# Designing an antibody against bacterial thioredoxin

The target is a bacterial thioredoxin: MSKFGELIDLNIPVLLDFYTEWNEDSKAMNPVLREVAASMGNKVKVIKIDVDKNSQLAEALRVKTLPTLMIYKSGEMKWRQSGEQDAATLVGILKEYV

The starting antibody Fv, with heavy (HC) and light (LC) chains each numbered sequentially: VH: EVQLVQSGAEVKKPGESLKISCKGSGYTFTDSLLGWVRQMPGKGLEWMGDINAGRGKIYYSEKFKVQVTISADKSISTAYLQWSSLKASDTAMYYCARSAGPLEPDSFYWGQGTLVTVSS VL: DIVMTQTPLSLSVTPGQPASISCRSSQSLNELYVLLELHWYLQKPGQSPQLLIYEASKRAEGVPDRFSGSGSGTDFTLKISRVEAEDVGVYYCMQTDKRPYTFGQGTKVEIK

Computed backbone of the complex, before any changes:
């Protein structure tokens, strides 16, 4: 199983945020992710993935614009959206998979 | 086997230009960051910047941003560090290092270093 | 910039005895990451740095199990369970969480 495969193969939902340090819309997600983590605690896993460091993975997942957010559970993608998202939307979706 | 092979030692005078190289092999050159690290004589390690050749993105430490240029030629899996006008204070060992993200099992491989001596 | 502070800066150890090196970051390293971007290097005299520990606790290929890393947040530790003569050199922690990437000052380990 790949390192990415191990990361997403959890019994709780995994929220991924694909980002770069230079992208302003990516930076706007940081407080949103903190709010999601505060609201859901250990019921979710929140992971940020730097696309400059993980460019092969980003290409394989067809990450074209940033931020791109994905939710996985048990190794399967359940949801994906490019662009900024608010915490209420993310929490609502994540709760469906808890 | 991952290898980073750097160009040989350089002895230069102040005001001269210089371009040193780092050739990567044993991995896909465009799939990770390649960084440059300076070590002045008797001192610690300083990150200068890095490049993702596949994405064409270059980051510089603010300290080095106007002093050096980082580039790469992905067709030959080679990264470069260059000065337009060397100073005596540029005398140091320069390492290239492969920087990997949290999803890569082999985080960092280092070149053997290139000693640059700048004196009048 | 994230400042990495190592203690001690110098360590003299009797062969076979344990050693412990602390690294503290001025900011918490990425709290939302599953994997920590904190690494440990050894630079033996006259050599380039070599990776010992990546992601705070994972041993690099070929590194003996007497080396271990631990920590999270701002406090990280490298331990050598039994120091050997070949372990002499300068140990650096490094963060690659946020640019500019930064190293600790180094800890020189010697045999006494």
């Amino acid at each position: 199983m790949s390192k990415f495969g191990e990361l997403i193969d959890l019994n709780i939902p995994v929220l991924l945020d694909f980002y770069t340090e230079w992208n302003e819309d990516s930076k706007a997600m940081n407080p949103v992710l903190r709010e999601v983590a505060a609201s859901m605690g250990n019921k979710v896993k929140v992971i940020k993935i730097d696309v400059d460091k993980n460019s092969q993975l980003a290409e394989a997942l067809r990450v074209k614009t940033l931020p791109t957010l994905m939710i996985y559970k048990s190794g399967e993608m359940k949801w994906r959206q490019s662009g900024e998202q608010d915490a209420a939307t993310l929490v609502g979706i994540l709760k469906e998979y808890v | 086997e991952v290898q980073l092979v750097q160009s040989g030692a350089e002895v230069k005078k102040p005001g001269e230009s210089l371009k040193i190289s780092c050739k990567g092999s044993g991995y896909t050159f465009t799939d990770s960051l390649l960084g440059w690290v300076r070590q002045m004589p008797g001192k610690g390690l300083e990150w200068m910047g890095d490049i993702n050749a596949g994405r064409g993105k270059i980051y510089y430490s603010e300290k080095f941003k106007v002093q050096v240029t980082i580039s790469a030629d992905k067709s030959i899996s080679t990264a470069y560090l260059q000065w337009s006008s060397l100073k005596a204070s540029d005398t140091a060992m320069y390492y290239c290092a492969r920087s990997a993200g949290p999803l890569e099992p082999d985080s960092f491989y280092w070149g053997q270093g290139t000693l640059v001596t700048v004196s009048s | 910039d994230i400042v990495m502070t190592q203690t001690p800066l110098s360590l003299s150890v009797t062969p076979g005895q344990p050693a412990s090196i602390s690294c503290r970051s001025s900011q918490s390293l990425n709290e939302l990451y599953v994997l920590l971007e904190l690494h440990w290097y050894l630079q033996k005299p006259g050599q380039s740095p070599q990776l010992l520990i990546y992601e705070a606790s994972k041993r690099a290929e070929g590194v003996p199990d007497r080396f271990s890393g631990s920590g999270s947040g701002t406090d990280f530790t490298l331990k050598i369970s039994r120091v050997e003569a070949e372990d002499v050199g300068v140990y650096y922690c490094m963060q690659t969480d946020k640019r500019p990437y930064t190293f600790g000052q180094g800890t020189k380990v010697e045999i006494k």

All structures and outcomes here are computed predictions, and none has been measured.

## The CDR-L1 contacts and nearby heavy-chain loops

Q: HC P105 grazes target K3, and LC V34 rests against target L7 and I47. What happens with HC P105Y and LC V34D?

A: The pair is predicted to diminish binding, so the starting design stays. No reliable pose emerges, but placing a charge against two hydrophobic side chains is a plausible cost.

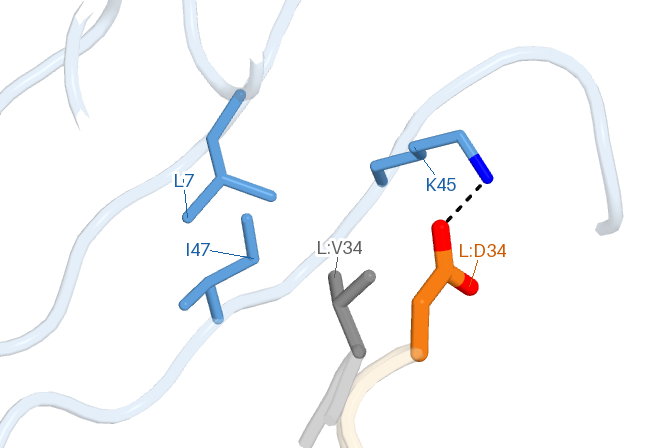
LC V34D near target L7, K45 and I47, with the old side chain gray, the new one orange and target residues blue. Dashes in these pictures mark polar contacts in a single prediction; some don't hold up in repeat predictions, and the text doesn't count them.

Q: LC Y33 hydrogen-bonds to target Y19 and lies against target K48. How does LC Y33H fare?

A: The modelled interaction gets much weaker, and the mutation is dropped. The complex cannot be placed with confidence. Histidine may be too short to reach target Y19 and ill-shaped to bond elsewhere.

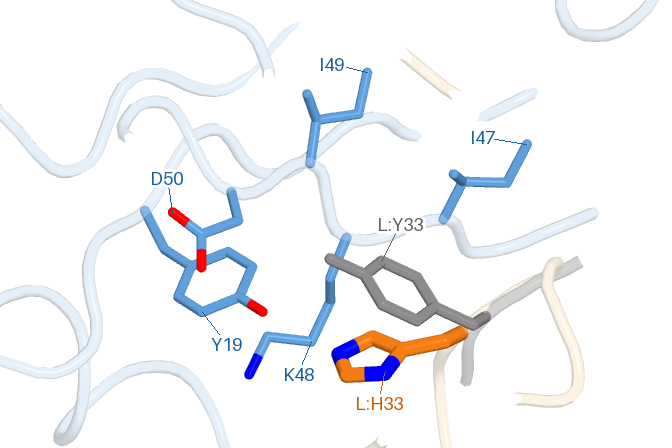
LC Y33H with target Y19, I47 and K48.

Q: HC D31 leans on target Q56. What does trimming it with HC D31A do?

A: It is predicted to be neutral and is not kept. Alanine still touches target Q56, suggesting that this contact needs no carboxylate.

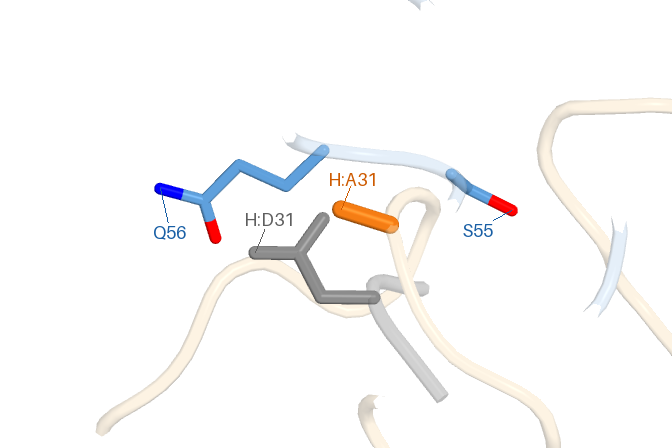
HC D31A beside target S55 and Q56.

## Around target W22 and the stretch from K48 to Q56

Q: HC Y59 hydrogen-bonds to target W22 and D52, HC L103 touches target L7 and N54, and LC Y33 meets target Y19 and K48. What follows from HC Y59D, HC L103R and LC Y33F?

A: The predicted effect is negative, and the starting design remains. There is no trustworthy pose, and any of the three could contribute: an acid near target D52, a charge beside target L7, or the loss of the hydroxyl that reaches target Y19.

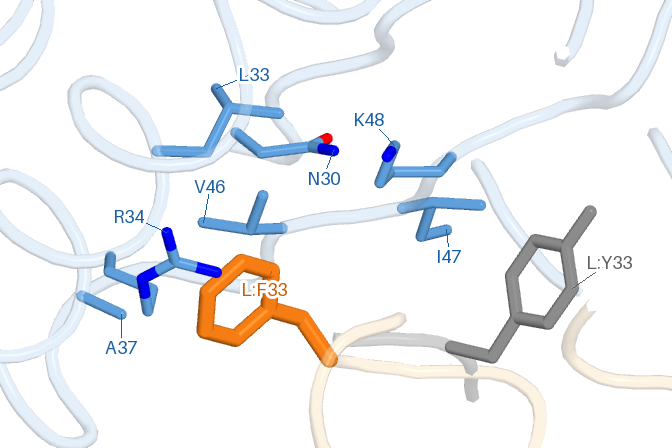
LC Y33F with target L33, I47 and K48.

Q: HC D31 touches target Q56, while LC E37 forms a salt bridge with target K53. What about HC D31N with LC E37S?

A: The modelled interaction hardly changes, and neither is carried forward. The asparagine hydrogen-bonds to target Q56 and, through its backbone, to target S55, while the serine makes no lasting contact. Gain and loss may cancel, or both may be minor.

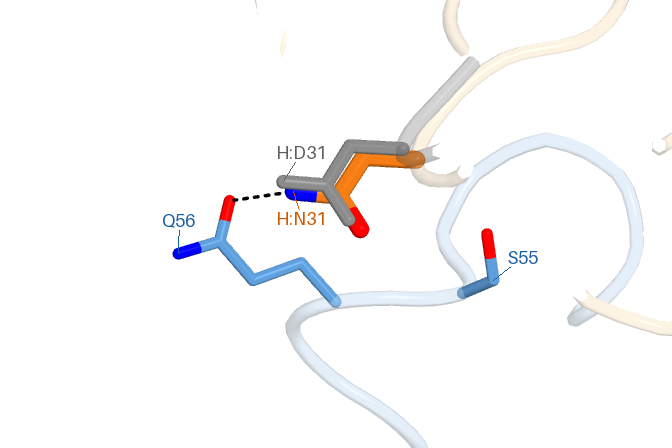
HC D31N beside target S55 and Q56.

Q: HC R55 touches target V51 and S55 and pairs with target D52, and LC R99 pairs with target E21. How do HC R55Y and LC R99E fare together?

A: This design is expected to be a far weaker binder and is set aside. No dependable pose is available. Both salt bridges are presumably lost, and the new glutamate may repel target E21.

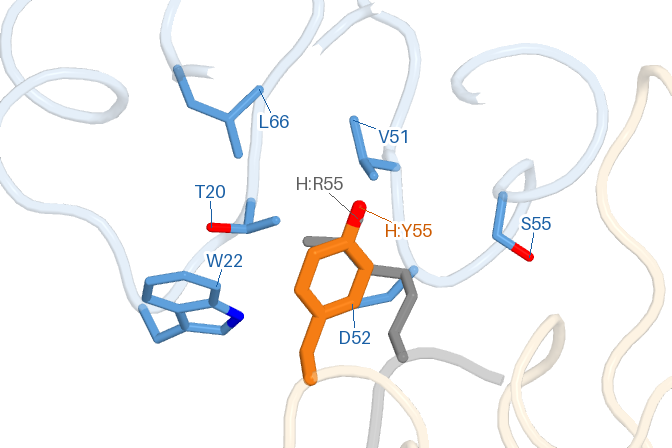
HC R55Y with target V51, D52 and S55.

Q: LC Y33 contacts target Y19 and K48, and the backbone of LC T96 hydrogen-bonds to target K53. What do LC Y33N and LC T96D bring?

A: They are predicted to boost binding, making this the best design so far. LC D96 keeps the backbone bond and adds a salt bridge to target K53, while LC N33 bonds to the backbone of target K48. HC L103 and E104 also gain contact with target L57. The charge pair and the short amide both look useful, though their shares cannot be separated.

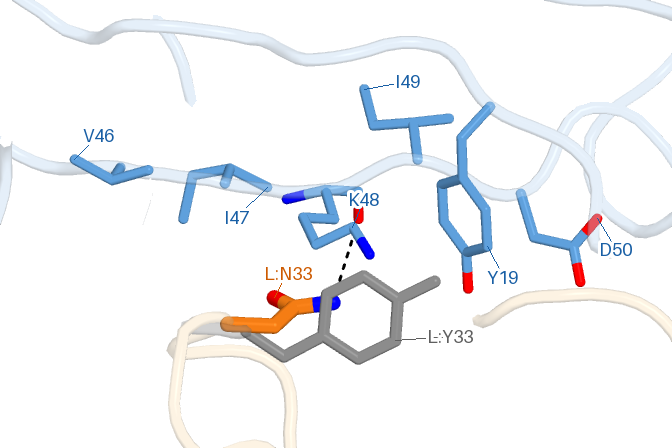
LC Y33N with target Y19, I47 and K48.

## CDR-H3 and its neighbours

Q: HC R55 contacts target V51 and D52, the HC P102 backbone bonds to target K3, and LC V34 now touches target K45 and I47. What comes of HC R55Y, HC P102L and LC V34T?

A: The modelled interaction gets stronger, and all three are kept. HC L102 nestles among target K3, F4, L7, I49, N54 and L57, and its backbone bonds to target K3, F4 and N54. HC Y55 lies on target V51 and S55 without the salt bridge, and LC T34 only brushes target V46.

Leucine can fill a largely hydrophobic patch and, unlike proline, has a backbone NH to donate. That is a likely source of the gain, although it is not tested alone.

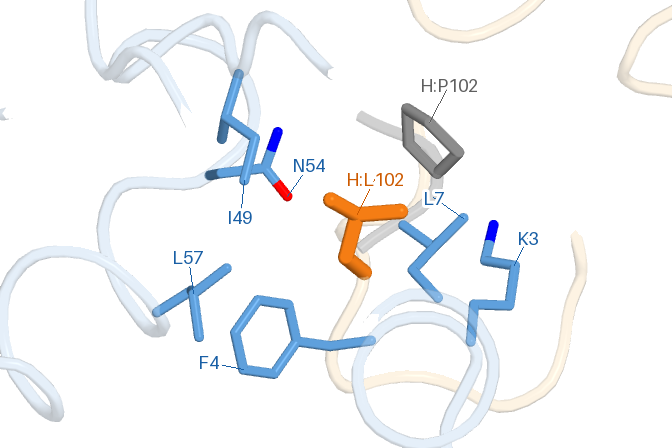
HC P102L among target K3, F4, L7, I49, N54 and L57, with the old binder laid onto the new pose.

Q: HC L103 sits against target Q56 and L57, and LC D96 pairs with target K53. What is the effect of HC L103I and LC D96E?

A: The combination is predicted to be deleterious and is discarded. Glutamate retains the salt bridge, while isoleucine touches target L57 but loses target Q56. Branching near the backbone may fit less well, or the longer acid may cost more to hold in place.

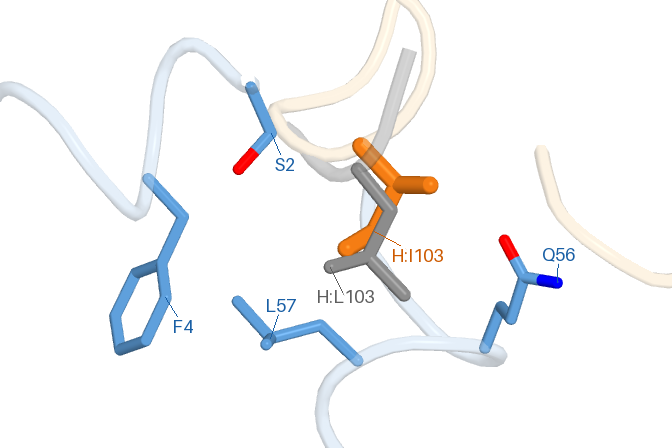
HC L103I with target F4, Q56 and L57.

## Target D52 and the L7/I47 patch

Q: HC K57 rests on target W22. What does HC K57R do?

A: It is predicted to be beneficial and joins the best design so far. Arginine keeps the contact with target W22 and adds a salt bridge to target D52. Its longer reach and flat guanidinium group probably let it serve both, supplying a charge partner in place of the former HC R55.

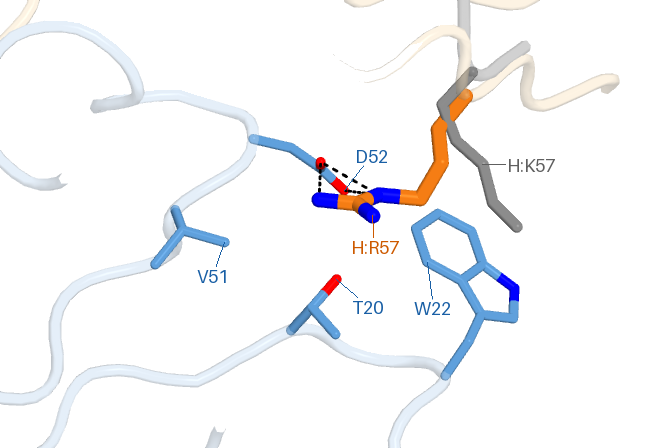
HC K57R with target W22 and D52.

Q: HC L33 presses against target D52 and K53, and LC L35 against target L7 and I47. How do HC L33A and LC L35I fare?

A: The design is expected to be a stronger binder, and both mutations are carried forward. HC A33 makes a backbone-to-backbone hydrogen bond with target D52, which HC Y59 now also engages. LC I35 keeps the same partners as leucine. The smaller alanine may let the target loop settle closer, though isoleucine could also contribute.

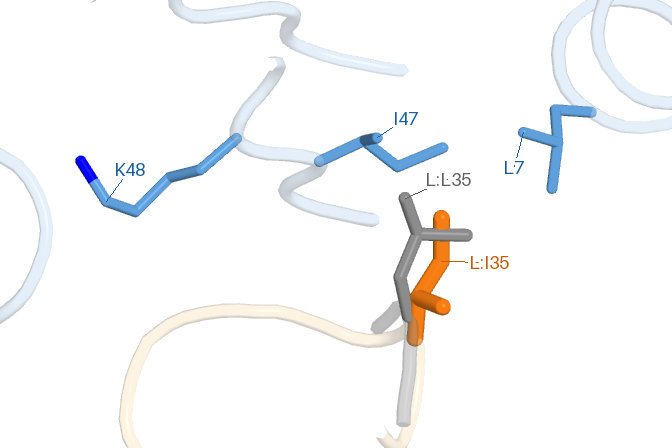
LC L35I with target L7, I47 and K48.

## The helix beginning at target S55

Q: The HC T30 backbone bonds to target S55, and HC L103 touches target F4, Q56 and L57. What happens with HC T30H and HC L103W?

A: The modelled interaction gets weaker, so neither stays. Histidine scarcely reaches target S55, tryptophan trades target F4 for A60, and HC D106 loses its salt bridge to target K3. The bulky ring may shift CDR-H3 away from the target's N-terminal helix.

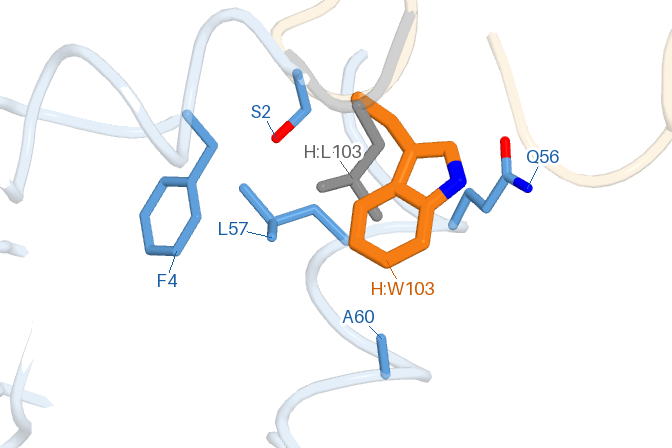
HC L103W with target F4, Q56, L57 and A60.

Q: HC D31 bonds to target S55 and Q56, LC N33 contacts target I47 and K48, and LC R99 pairs with target E21 and D50. What follows from HC D31K, LC N33T and LC R99P?

A: They are predicted to diminish binding sharply and are dropped. Lysine retains backbone bonds to target S55 and Q56, but threonine only skims the target strand, and proline touches target E21 with neither salt bridge. HC N52 and Y59 also lose contacts with target D52. The light-chain losses seem the likelier cause.

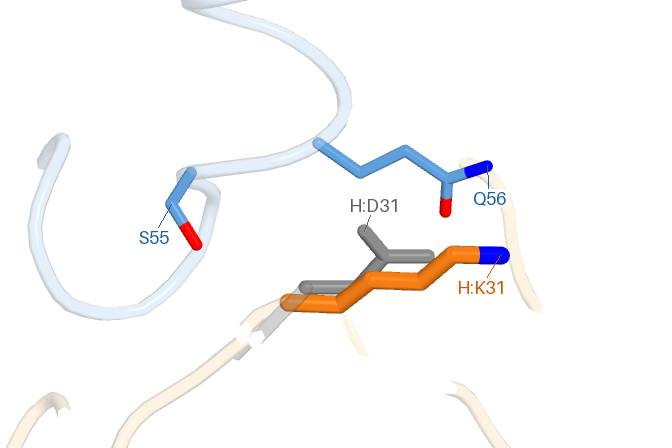
HC D31K beside target S55 and Q56.

## The acidic patch at target E21, D50 and D52

Q: HC Y59 lies against target W22 and D52 and hydrogen-bonds to the latter. What does HC Y59F change?

A: The predicted effect is neutral, and tyrosine stays. Phenylalanine touches target E21, W22 and D52, so the ring seems to matter more than the hydroxyl. LC N33 also loses its contacts with target I47 and K48, which suggests that they are not essential.

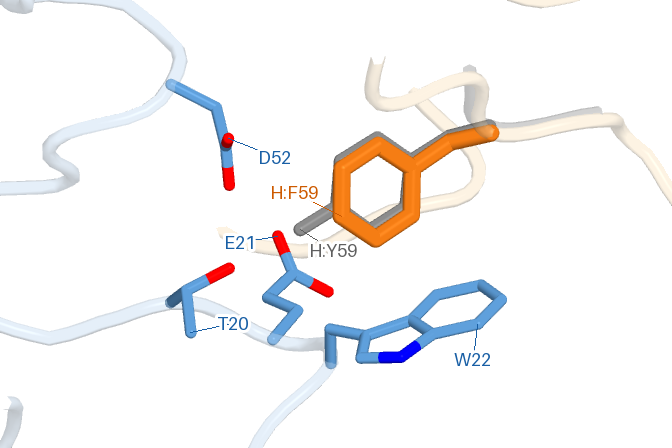
HC Y59F with target E21, W22 and D52.

Q: LC E37 now only grazes target K53, while LC R99 bridges to target E21 and D50. What about LC E37Y with LC R99D?

A: The pair is predicted to be strongly deleterious and is not kept. Tyrosine makes just a glancing contact with target K48, and aspartate puts a negative charge beside target E21. HC A33 and Y59 also lose their hydrogen bonds to target D52. Repulsion replacing attraction is the probable reason.

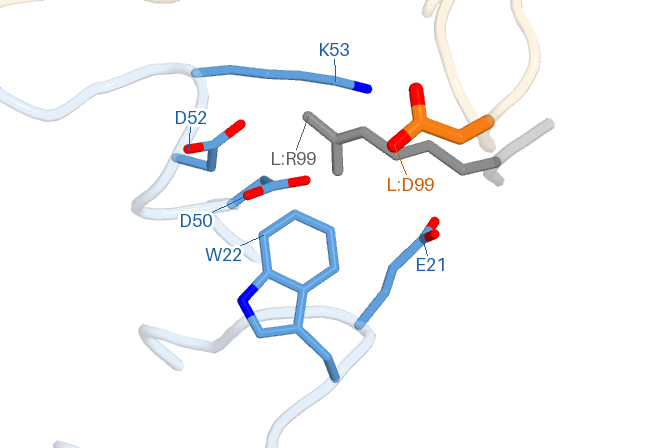
LC R99D with target E21, D50 and D52.

Q: HC Y55 touches target V51 and S55 and bonds to target E59, and HC D106 pairs with target K3. What comes of HC Y55R and HC D106I?

A: Predicted binding is about the same, and the best design so far stands. HC R55 regains its salt bridge to target D52 as HC R57 loses its own, so the arginines may compete for one acid. Isoleucine touches target K3 without the charge pair.

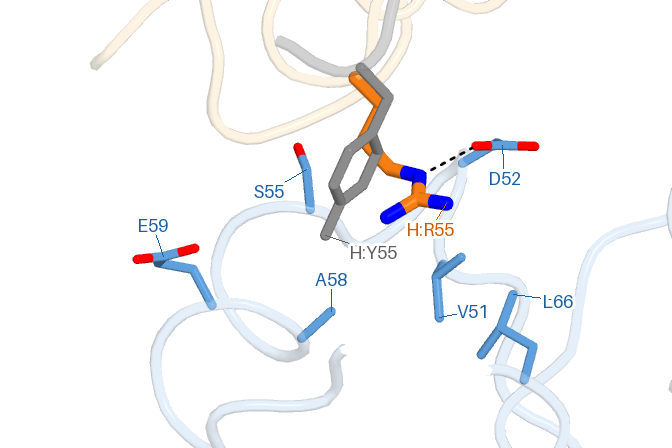
HC Y55R with target V51, D52, S55 and E59.

## The whole interface

The best design overall carries HC L33A, R55Y, K57R and P102L with LC Y33N, V34T, L35I and T96D. Its interface is modelled with confidence, and it is expected to be a far stronger binder than the start.

Its sequence is: VH: EVQLVQSGAEVKKPGESLKISCKGSGYTFTDSALGWVRQMPGKGLEWMGDINAGYGRIYYSEKFKVQVTISADKSISTAYLQWSSLKASDTAMYYCARSAGLLEPDSFYWGQGTLVTVSS VL: DIVMTQTPLSLSVTPGQPASISCRSSQSLNELNTILELHWYLQKPGQSPQLLIYEASKRAEGVPDRFSGSGSGTDFTLKISRVEAEDVGVYYCMQDDKRPYTFGQGTKVEIK

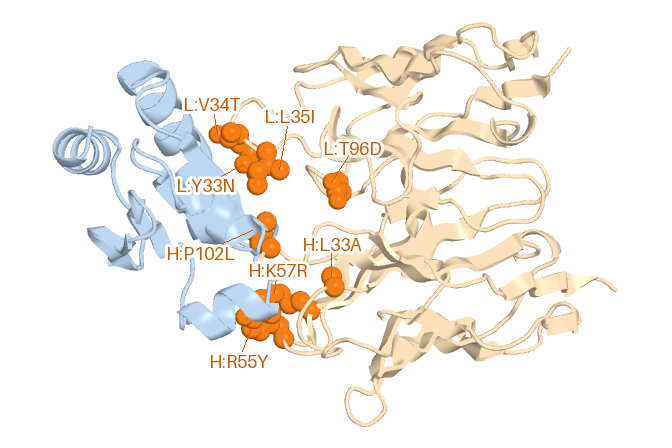
The whole complex, with the target pale blue, the binder pale orange and the side chains that differ from the start as orange spheres.

The predictions favor a hydrophobic anchor in CDR-H3, with leucine at HC 102 against target F4, L7, I49 and L57 and another at HC 103. An aliphatic side chain at LC 35 covers target L7 and I47.

They also favor matched charges: arginine at HC 57 for target D52, aspartate at LC 96 for target K53, and arginine at LC 99 for target E21 and D50. Only the HC 57 gain is isolated, but every design replacing LC R99 is predicted to be much weaker, always alongside other mutations. A small residue at HC 33, an aromatic ring at HC 59 and asparagine at LC 33 suit the modelled interface, while HC 31 tolerates alanine or asparagine.

The predictions argue against histidine at LC 33 and against an acid or proline at LC 99. Less certainly, since the mutations come in groups, they disfavor aspartate at LC 34 or HC 59, and charged, β-branched or very bulky side chains at HC 103.